User: The target is a carrier domain-containing protein from Nocardia: MRQRSSVEGRWSDPTSAAVTAIAELLGVPADQVSVTSPFNDLGLSSVQLARLTAVLEDALGVSISLTDLFDHPDIERLVEHTATR

The starting minibinder is: QRNRESIEELKKEIERQYEEFRKGAKRRREREIADGGDPDEIREFDERFRGWVEQFEKGLRQLEEREEEEEQ

Folding the sequences together gives this model.
Amino acid sequence: MRQRSSVEGRWSDPTSAAVTAIAELLGVPADQVSVTSPFNDLGLSSVQLARLTAVLEDALGVSISLTDLFDHPDIERLVEHTATR
Amino acid sequence: QRNRESIEELKKEIERQYEEFRKGAKRRREREIADGGDPDEIREFDERFRGWVEQFEKGLRQLEEREEEEEQ
């Protein structure tokens, strides 16, 4: 079942998945994405903040809103929140 | 950077999410006050909310200016 092996990268923890997704959204290397910096300090435009909900929903597998980003304003806090839902 | 149609779609998407955000934040604030919320925590909430509002309204204004520039 060769198709199953193509998803082996899913062993990444949720924090790494969110970092990768945000780095792709910004067009920067992943090492420039701090997991403790508030989302509104990452250099995201308002357009990118609005799109961030969909990007993180895909990366984390749960529904995410702008209110979730406001209430859990960095990657570490948001990932912890999604683990308790 | 994108064409006109792409900018219009982005603007509408942002406006929709921004409206939902404002409604949710207002409801959360009302619930916190009703529960006897700490004034310092409410003040911090309001300061964060204002910062987000300013960022989104600035971004929407910038999208409108880009649309107008392309129409000239």
């Amino acid at each position: 079942m060769r198709q199953r092996s193509s998803v082996e990268g899913r062993w990444s923890d949720p924090t790494s998945a969110a970092v990768t997704a945000i780095a792709e959204l910004l067009g920067v290397p992943a090492d420039q994405v701090s997991v403790t910096s508030p989302f509104n300090d990452l250099g995201l435009s308002s357009v990118q903040l609005a799109r961030l909900t969909a990007v993180l929903e895909d990366a984390l597998g749960v529904s995410i809103s702008l209110t979730d980003l406001f209430d859990h304003p960095d990657i570490e806090r948001l990932v912890e929140h999604t683990a308790t839902r | 950077q994108r064409n006109r149609e792409s900018i219009e779609e982005l603007k509408k998407e942002i406006e929709r999410q921004y409206e939902e955000f404002r409604k949710g934040a207002k409801r959360r604030r009302e619930r916190e006050i009703a529960d006897g919320g700490d004034p310092d925590e409410i003040r911090e909430f309001d300061e964060r909310f204002r910062g987000w509002v300013e960022q989104f309204e600035k971004g929407l204004r910038q999208l409108e200016e880009r649309e107008e520039e392309e129409e000239q």

How does it sit on the target?

Advisor: It lays two helices against a mostly helical surface. All structures and binding changes here are computed predictions, not measurements.

On the binder's first helix, Leu10 and Ile14 cover the area around target Val47, Gln17 hydrogen-bonds to target Thr53, Phe21 meets target Leu66 and Phe70, and Arg28 forms a salt bridge with target Asp71. On the second, Phe45, Arg48, Phe49 and Trp52 gather around target Phe70, while Phe56 and Leu63 extend the interface toward target Leu49 and Val47.

User: Which direction does binding move with binder Ile14 to Ala and Phe49 to Ala?

Advisor: Ile14 touches target Val47 and Ala50, and Phe49 touches target Phe70. Predicted binding moves sharply downward. The candidate has no reliable placement, perhaps because alanine leaves hydrophobic gaps, though the two effects cannot be separated here.

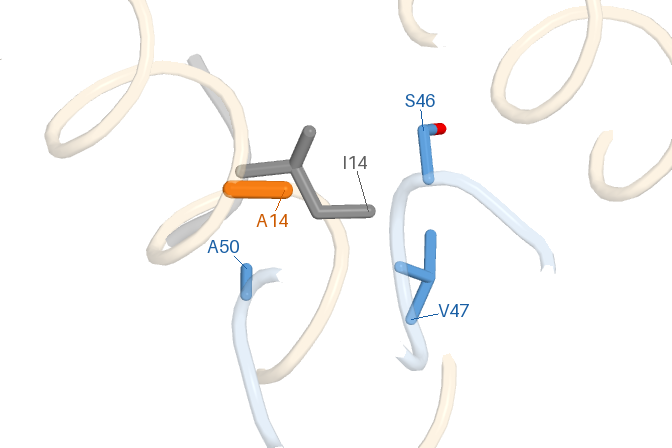
Ile14 to Ala near target Ser46, Val47 and Ala50, with the old side chain gray, the new one orange and target residues blue. Here and below, any dashes link polar atoms that lie close in one sampled model; the text follows the consensus of the predictions, so the two can differ.

User: What happens to affinity with Arg48 to Ile and Phe56 to His?

Advisor: Arg48 lies against target Phe70, and Phe56 against target Ser46, Leu49 and Leu66. Predicted affinity falls steeply, and no dependable binding arrangement emerges. Histidine may be too polar for those leucines, and losing arginine may also matter.

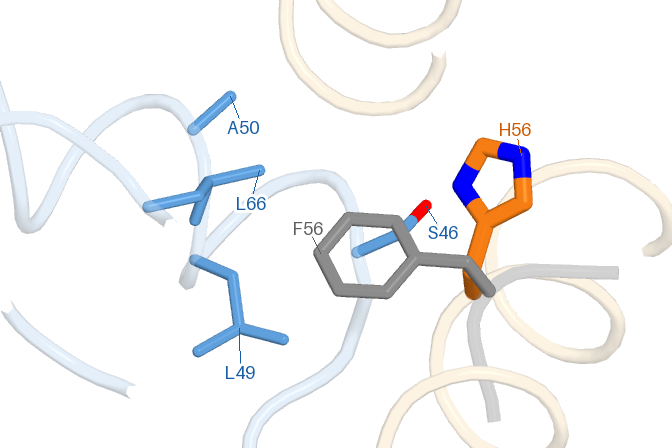
Phe56 to His beside target Ser46, Leu49, Ala50 and Leu66.

User: Do Leu10 to Phe, Gln17 to Asn and Phe56 to Glu weaken or strengthen the association?

Advisor: Leu10 touches target Val47 and Arg51, Gln17 hydrogen-bonds to target Thr53 and the Ala50 backbone, and Phe56 covers target Leu49 and Leu66. The substitutions greatly weaken the modelled association, leaving its geometry uncertain. Burying glutamate among leucines is a plausible cost, and asparagine may be too short for glutamine's bonds.

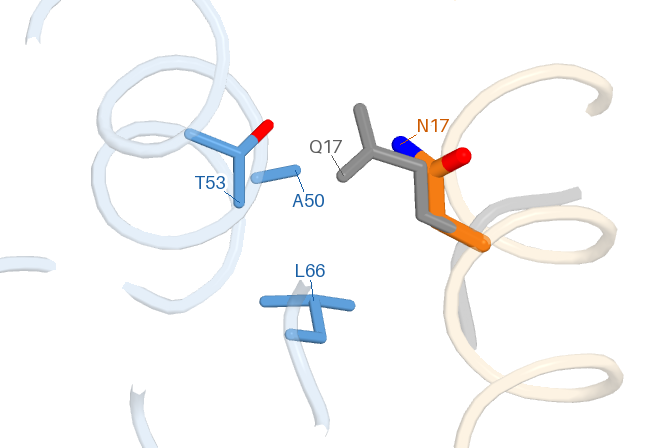
Gln17 to Asn near target Ala50, Thr53 and Leu66.

User: Would Ile14 to Ala, Tyr18 to Leu and Phe56 to Ile make binding worse or better?

Advisor: Ile14 meets target Val47 and Ala50, Tyr18 grazes target Leu66, and Phe56 meets target Ser46, Leu49 and Leu66. Predicted binding is neither better nor worse, so the starting design stays.

Ala14 has no lasting contact, Leu18 still grazes target Leu66, and Ile56 fits against target Leu49, Ala50 and Leu66. Isoleucine apparently suits this hydrophobic patch. Since Ala14 is tolerated here, losing Phe49 becomes the likelier problem in the first candidate.

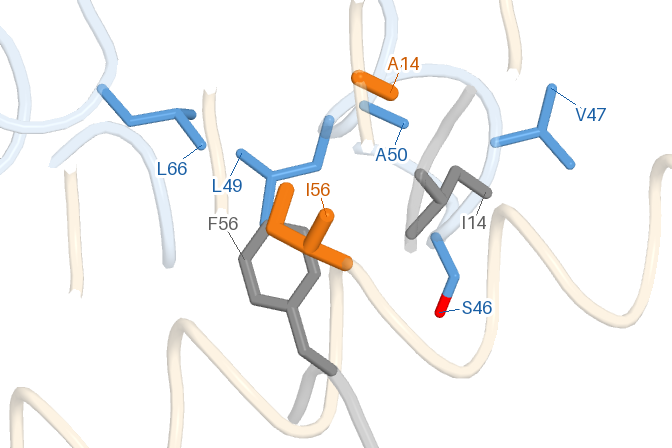
Phe56 to Ile and Ile14 to Ala around target Val47, Leu49, Ala50 and Leu66.

User: Could you assess whether Ile14 to Pro and Phe56 to Asn give a better or a worse binder?

Advisor: Ile14 covers target Val47 and Ala50, and Phe56 the target's nearby leucines. The prediction is a worse binder, with no trustworthy placement. Proline may disrupt the first helix, while asparagine puts a polar amide against a greasy surface.

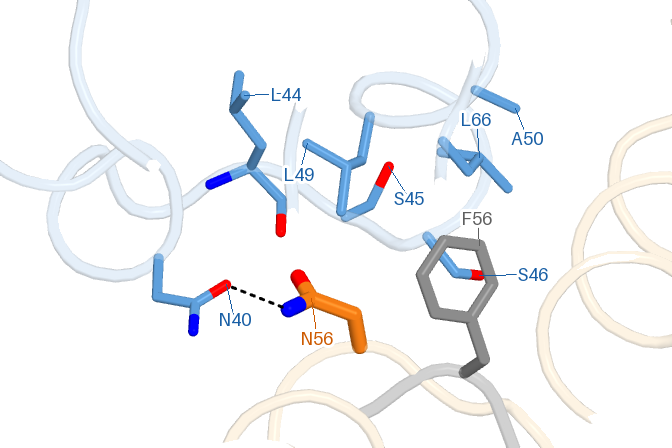
Phe56 to Asn with target residues including Ser46, Leu49, Ala50 and Leu66.

User: Which way does binding move with Lys11 to Arg and Gln17 to Lys?

Advisor: Lys11 has no stable target contact, while Gln17 touches target Ala50, Thr53 and Leu66. Predicted binding moves upward, making this the best design so far.

Lys17 keeps the hydrogen bond to target Thr53 and the packing against Leu66, and binder Arg48 gains a hydrogen bond to the target's Phe70 backbone. Arg11 stays unengaged, so Lys17 seems the likelier contributor, pairing a long hydrocarbon stem with a polar tip.

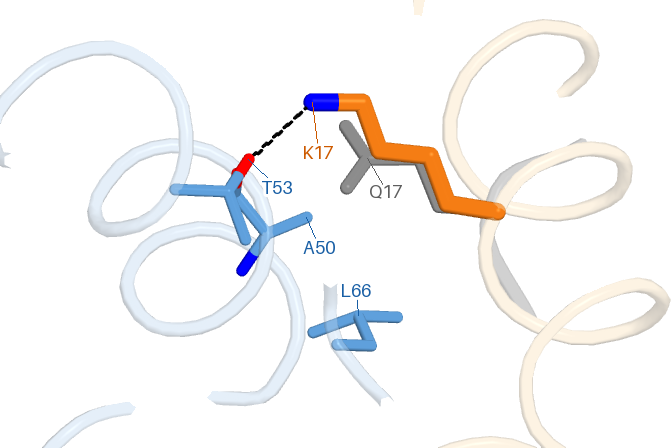
Gln17 to Lys beside target Ala50, Thr53 and Leu66.

User: What happens to affinity when Gly24 to Val and Arg48 to Lys are added?

Advisor: Gly24 only brushes target Thr67, while Arg48 rests on target Phe70 and bonds to its backbone. Computed affinity rises, and both substitutions carry forward.

Val24 packs against target Thr67, and Lys48 preserves arginine's interactions. The binder's Gln55 backbone also bonds to target Ser46, and binder Leu63 settles against target Val47. Valine's added surface may help, but neither substitution is tested alone.

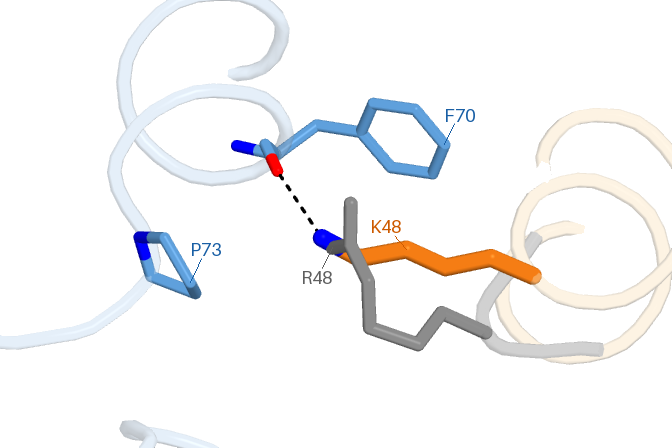
Arg48 to Lys near target Phe70 and Pro73.

User: Do Phe21 to Val and Phe45 to Gly weaken or strengthen the association?

Advisor: Both rings touch target Phe70, and Phe21 also reaches target Leu66 and Thr67. The pair greatly weakens the predicted association.

The binder shifts, with Val21 retaining only target Leu66 and Gly45 holding nothing steadily. Binder Ile14, Lys17 and Val24 lose interactions too, suggesting that the rings around target Phe70 position the whole interface.

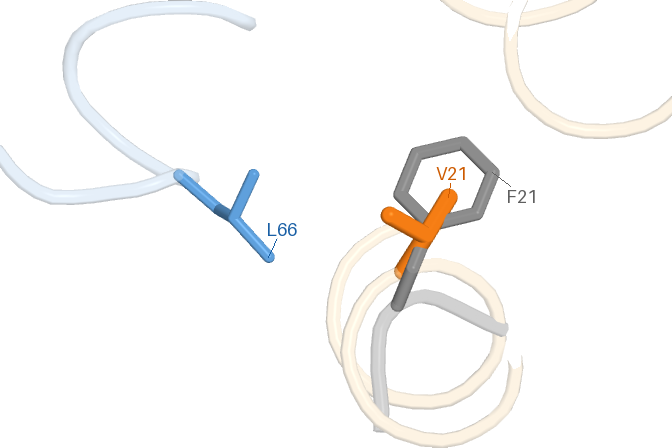
Phe21 to Val near target Leu66, with the old binder laid onto the new pose.

User: Would Phe56 to Thr and Leu63 to Ile make binding worse or better?

Advisor: Phe56 contacts target Ser46, Leu49 and Leu66, and Leu63 contacts target Val47. Expected binding is much worse, with no clear docking position. Threonine may be too small and polar, and isoleucine's branching may fit poorly at position 63.

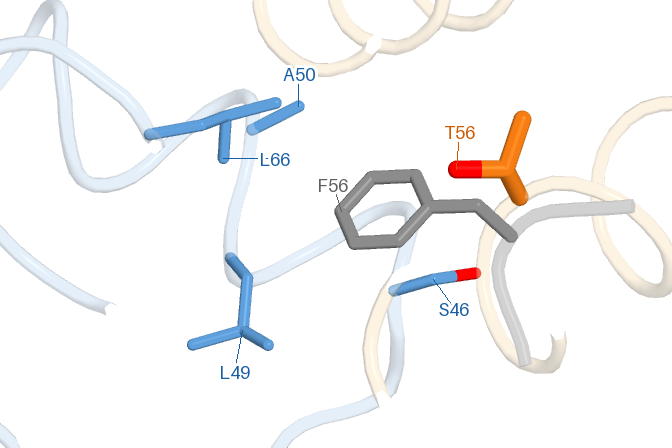
Phe56 to Thr near target Leu49 and Leu66, with the candidate laid onto the earlier design's pose.

User: Do Glu13 to His, Glu15 to Ala and Phe56 to Ile give a better or a worse binder?

Advisor: Neither glutamate engages the target steadily, while Phe56 sits against target Ser46, Leu49 and Leu66. The prediction is a better binder, and it becomes the best design so far.

Ile56 packs against target Leu49 and Ala50, His13 skims target Thr53, Ala54 and Glu57, and Ala15 stays unengaged. Binder Lys17 trades its hydrogen bond to target Thr53 for a salt bridge with Glu57 and a bond to the Ile64 backbone, although binder Ile14 and Val24 lose some packing. Removing negative charge near target Glu57 may favor this arrangement.

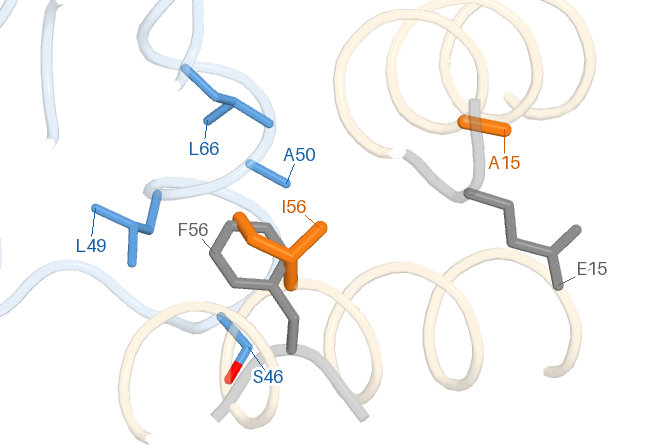
Phe56 to Ile and Glu15 to Ala, shown with target Ser46, Leu49, Ala50 and Leu66.

User: Which direction does binding move with Trp52 to Tyr and Gln62 to Trp?

Advisor: Trp52 spans target Leu49, Leu66, Leu69 and Phe70, while Gln62 grazes target Ser46 and Val47. Predicted binding stays about flat, and neither substitution is kept.

Tyr52 retains target Leu66 and Phe70 and bonds to the Leu66 backbone, while Trp62 rests on target Val47. These gains may offset the smaller ring's reduced coverage.

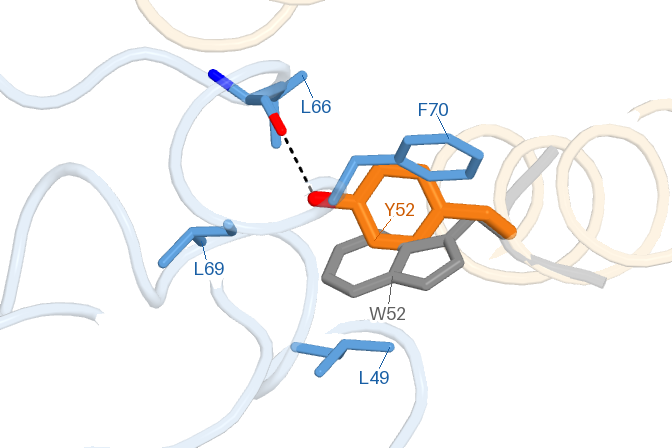
Trp52 to Tyr among target Leu49, Leu66, Leu69 and Phe70.

User: What happens to affinity with Lys17 to Leu, Val24 to Asn and Arg28 to Lys?

Advisor: Lys17 bonds to target Glu57 and the Ile64 backbone, Val24 now just brushes target Thr67, and Arg28 pairs with target Asp71. Predicted affinity falls sharply.

Leu17 touches target Ala50 and Leu66 but cannot make lysine's polar bonds. Asn24 hydrogen-bonds to target Thr67 and Lys28 keeps the salt bridge, so losing Lys17 is the likeliest cause. Binder Gln55 and Ile56 also lose contacts.

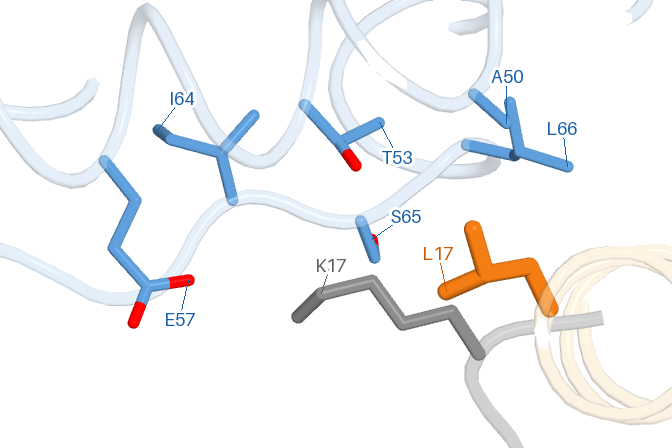
Lys17 to Leu near target Ala50, Thr53, Glu57, Ile64 and Leu66.

User: Do Ile14 to Lys and Phe21 to Leu weaken or strengthen the association?

Advisor: Ile14 rests on target Ala50, and Phe21 on target Leu66, Thr67 and Phe70. They weaken the computed association severely, leaving the contacts unresolved. Lysine may bring charge onto a nonpolar surface, and leucine may lack the ring's reach.

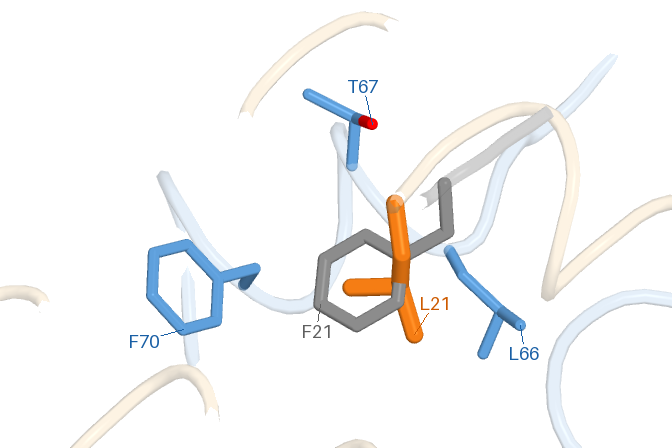
Phe21 to Leu near target Leu66, Thr67 and Phe70, with the candidate laid onto the earlier design's pose.

User: Would Ile56 to Val and Lys58 to Leu make binding worse or better?

Advisor: Ile56 touches target Leu49 and Ala50, and Lys58 touches target Ser46. Predicted binding is far worse, without a reliable placement. Valine may underfill the patch, or leucine may suit the polar serine poorly, but the contacts do not explain so large a drop.

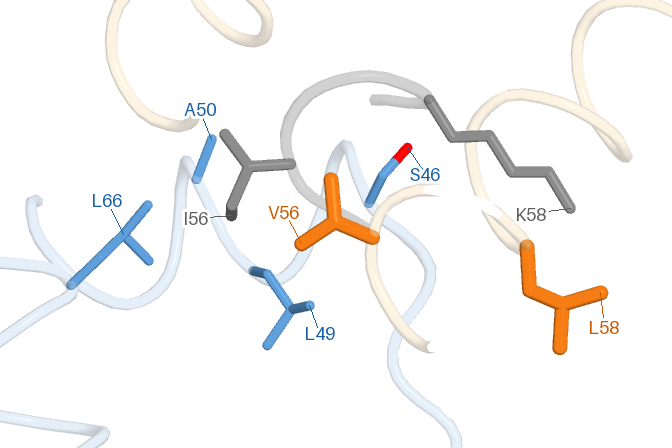
Ile56 to Val and Lys58 to Leu near target Ser46, Leu49, Ala50 and Leu66.

User: Could you assess whether Leu10 to Thr and Leu63 to Phe give a better or a worse binder?

Advisor: Leu10 lies along target Arg51, and Leu63 against target Val47. A much worse binder is predicted, and its position is uncertain. Threonine offers less hydrophobic surface, while phenylalanine may crowd this end of the interface.

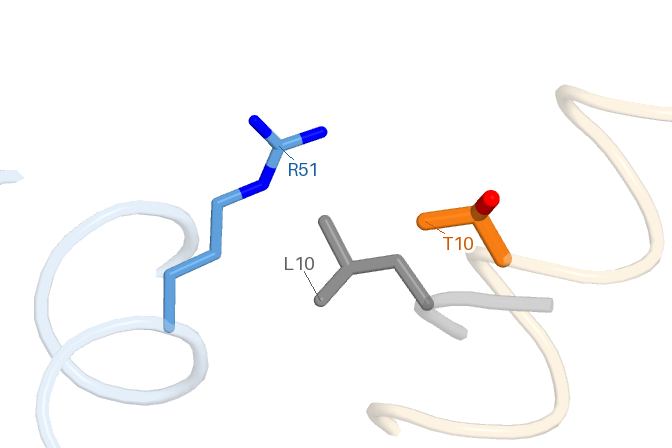
Leu10 to Thr beside target Arg51.

User: Which way does binding move with Leu10 to Glu, Lys48 to Thr and Leu63 to Phe?

Advisor: The leucines meet target Arg51 and Val47, and Lys48 bonds to the target's Phe70 backbone. Modelled binding moves steeply downward, with no convincing arrangement to show glutamate pairing with target Arg51. Phe63 recurs as a suspect, though Thr48 may also be too short for the backbone bond.

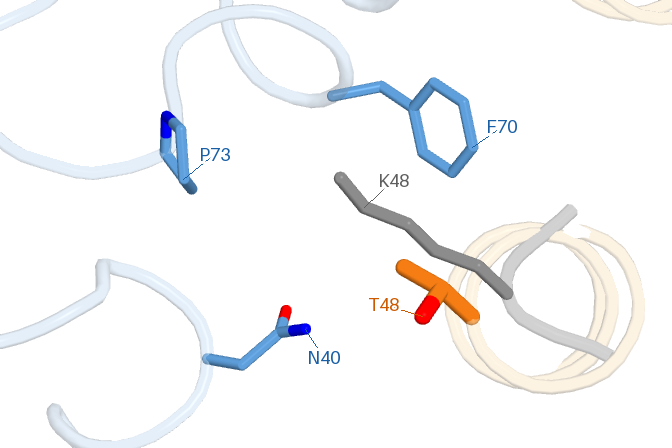
Lys48 to Thr near target Asn40, Phe70 and Pro73.

User: What happens to affinity with Ile33 to Val and Gly59 to Ala?

Advisor: Ile33 has no lasting target contact, and Gly59 scarcely reaches target Ser46 and Val47. Predicted affinity rises, and both substitutions are kept.

Ala59 now packs against those residues, while Val33 remains unengaged. Binder His13 gains packing with target Ala54, though binder Ile56 loses target Leu49. Alanine's methyl group probably fills a small gap and may steady the helix.

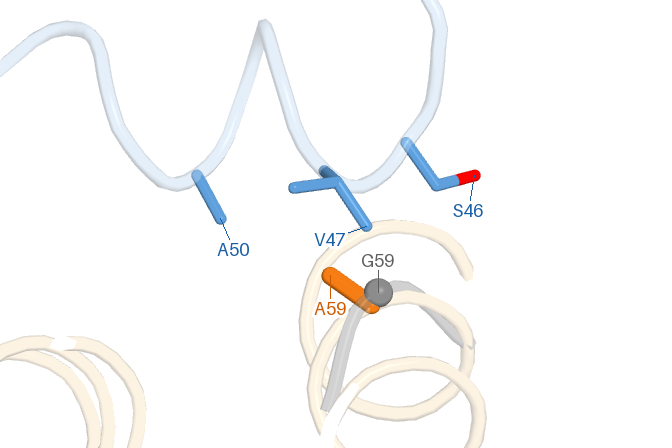
Gly59 to Ala beside target Ser46, Val47 and Ala50.

User: Do Lys48 to Arg and Leu63 to Gln weaken or strengthen the association?

Advisor: Lys48 touches target Phe70 and bonds to its backbone, and Leu63 covers target Val47. They greatly weaken the predicted association.

Arg48 keeps lysine's interactions, but Gln63 hardly reaches target Val47, and binder His13 and Ile56 lose packing. That points to the loss of hydrophobic Leu63 as the likelier cause.

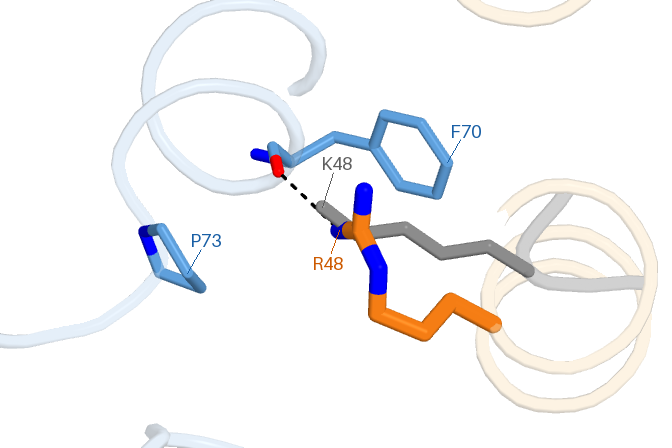
Lys48 to Arg near target Phe70 and Pro73.

User: Which design is best overall, and what does this target want?

Advisor: The best combines Lys11 to Arg, Glu13 to His, Glu15 to Ala, Gln17 to Lys, Gly24 to Val, Ile33 to Val, Arg48 to Lys, Phe56 to Ile and Gly59 to Ala. It is predicted to bind far better than the start, with a confidently modelled interface.

Its sequence is: QRNRESIEELRKHIARKYEEFRKVAKRRREREVADGGDPDEIREFDEKFRGWVEQIEKALRQLEEREEEEEQ

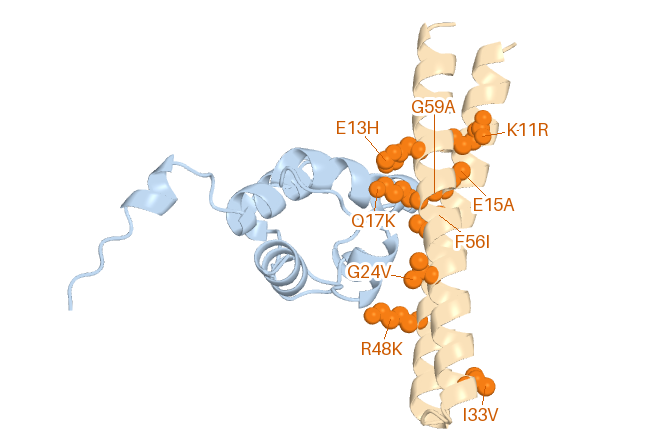
The final complex, with the target pale blue, the binder pale orange and side chains that differ from the start as orange spheres.

The predictions favor aromatic binder residues at 21, 45, 49 and 52 around target Phe70, and a substantial hydrophobic residue, isoleucine or phenylalanine, at 56. Near target Val47 and Arg51, they favor leucines at binder positions 10 and 63 and a small alanine at 59.

Around that core, they favor long, positive side chains: Lys17 toward target Glu57 and the Ile64 backbone, Arg28 toward target Asp71, and lysine or arginine at 48 toward the target's Phe70 backbone.

They disfavor stripping rings from the aromatic cluster, putting polar or undersized residues at 56, replacing Leu10 or Leu63, and making position 17 nonpolar. Because every candidate combines substitutions, each of these preferences remains an inference.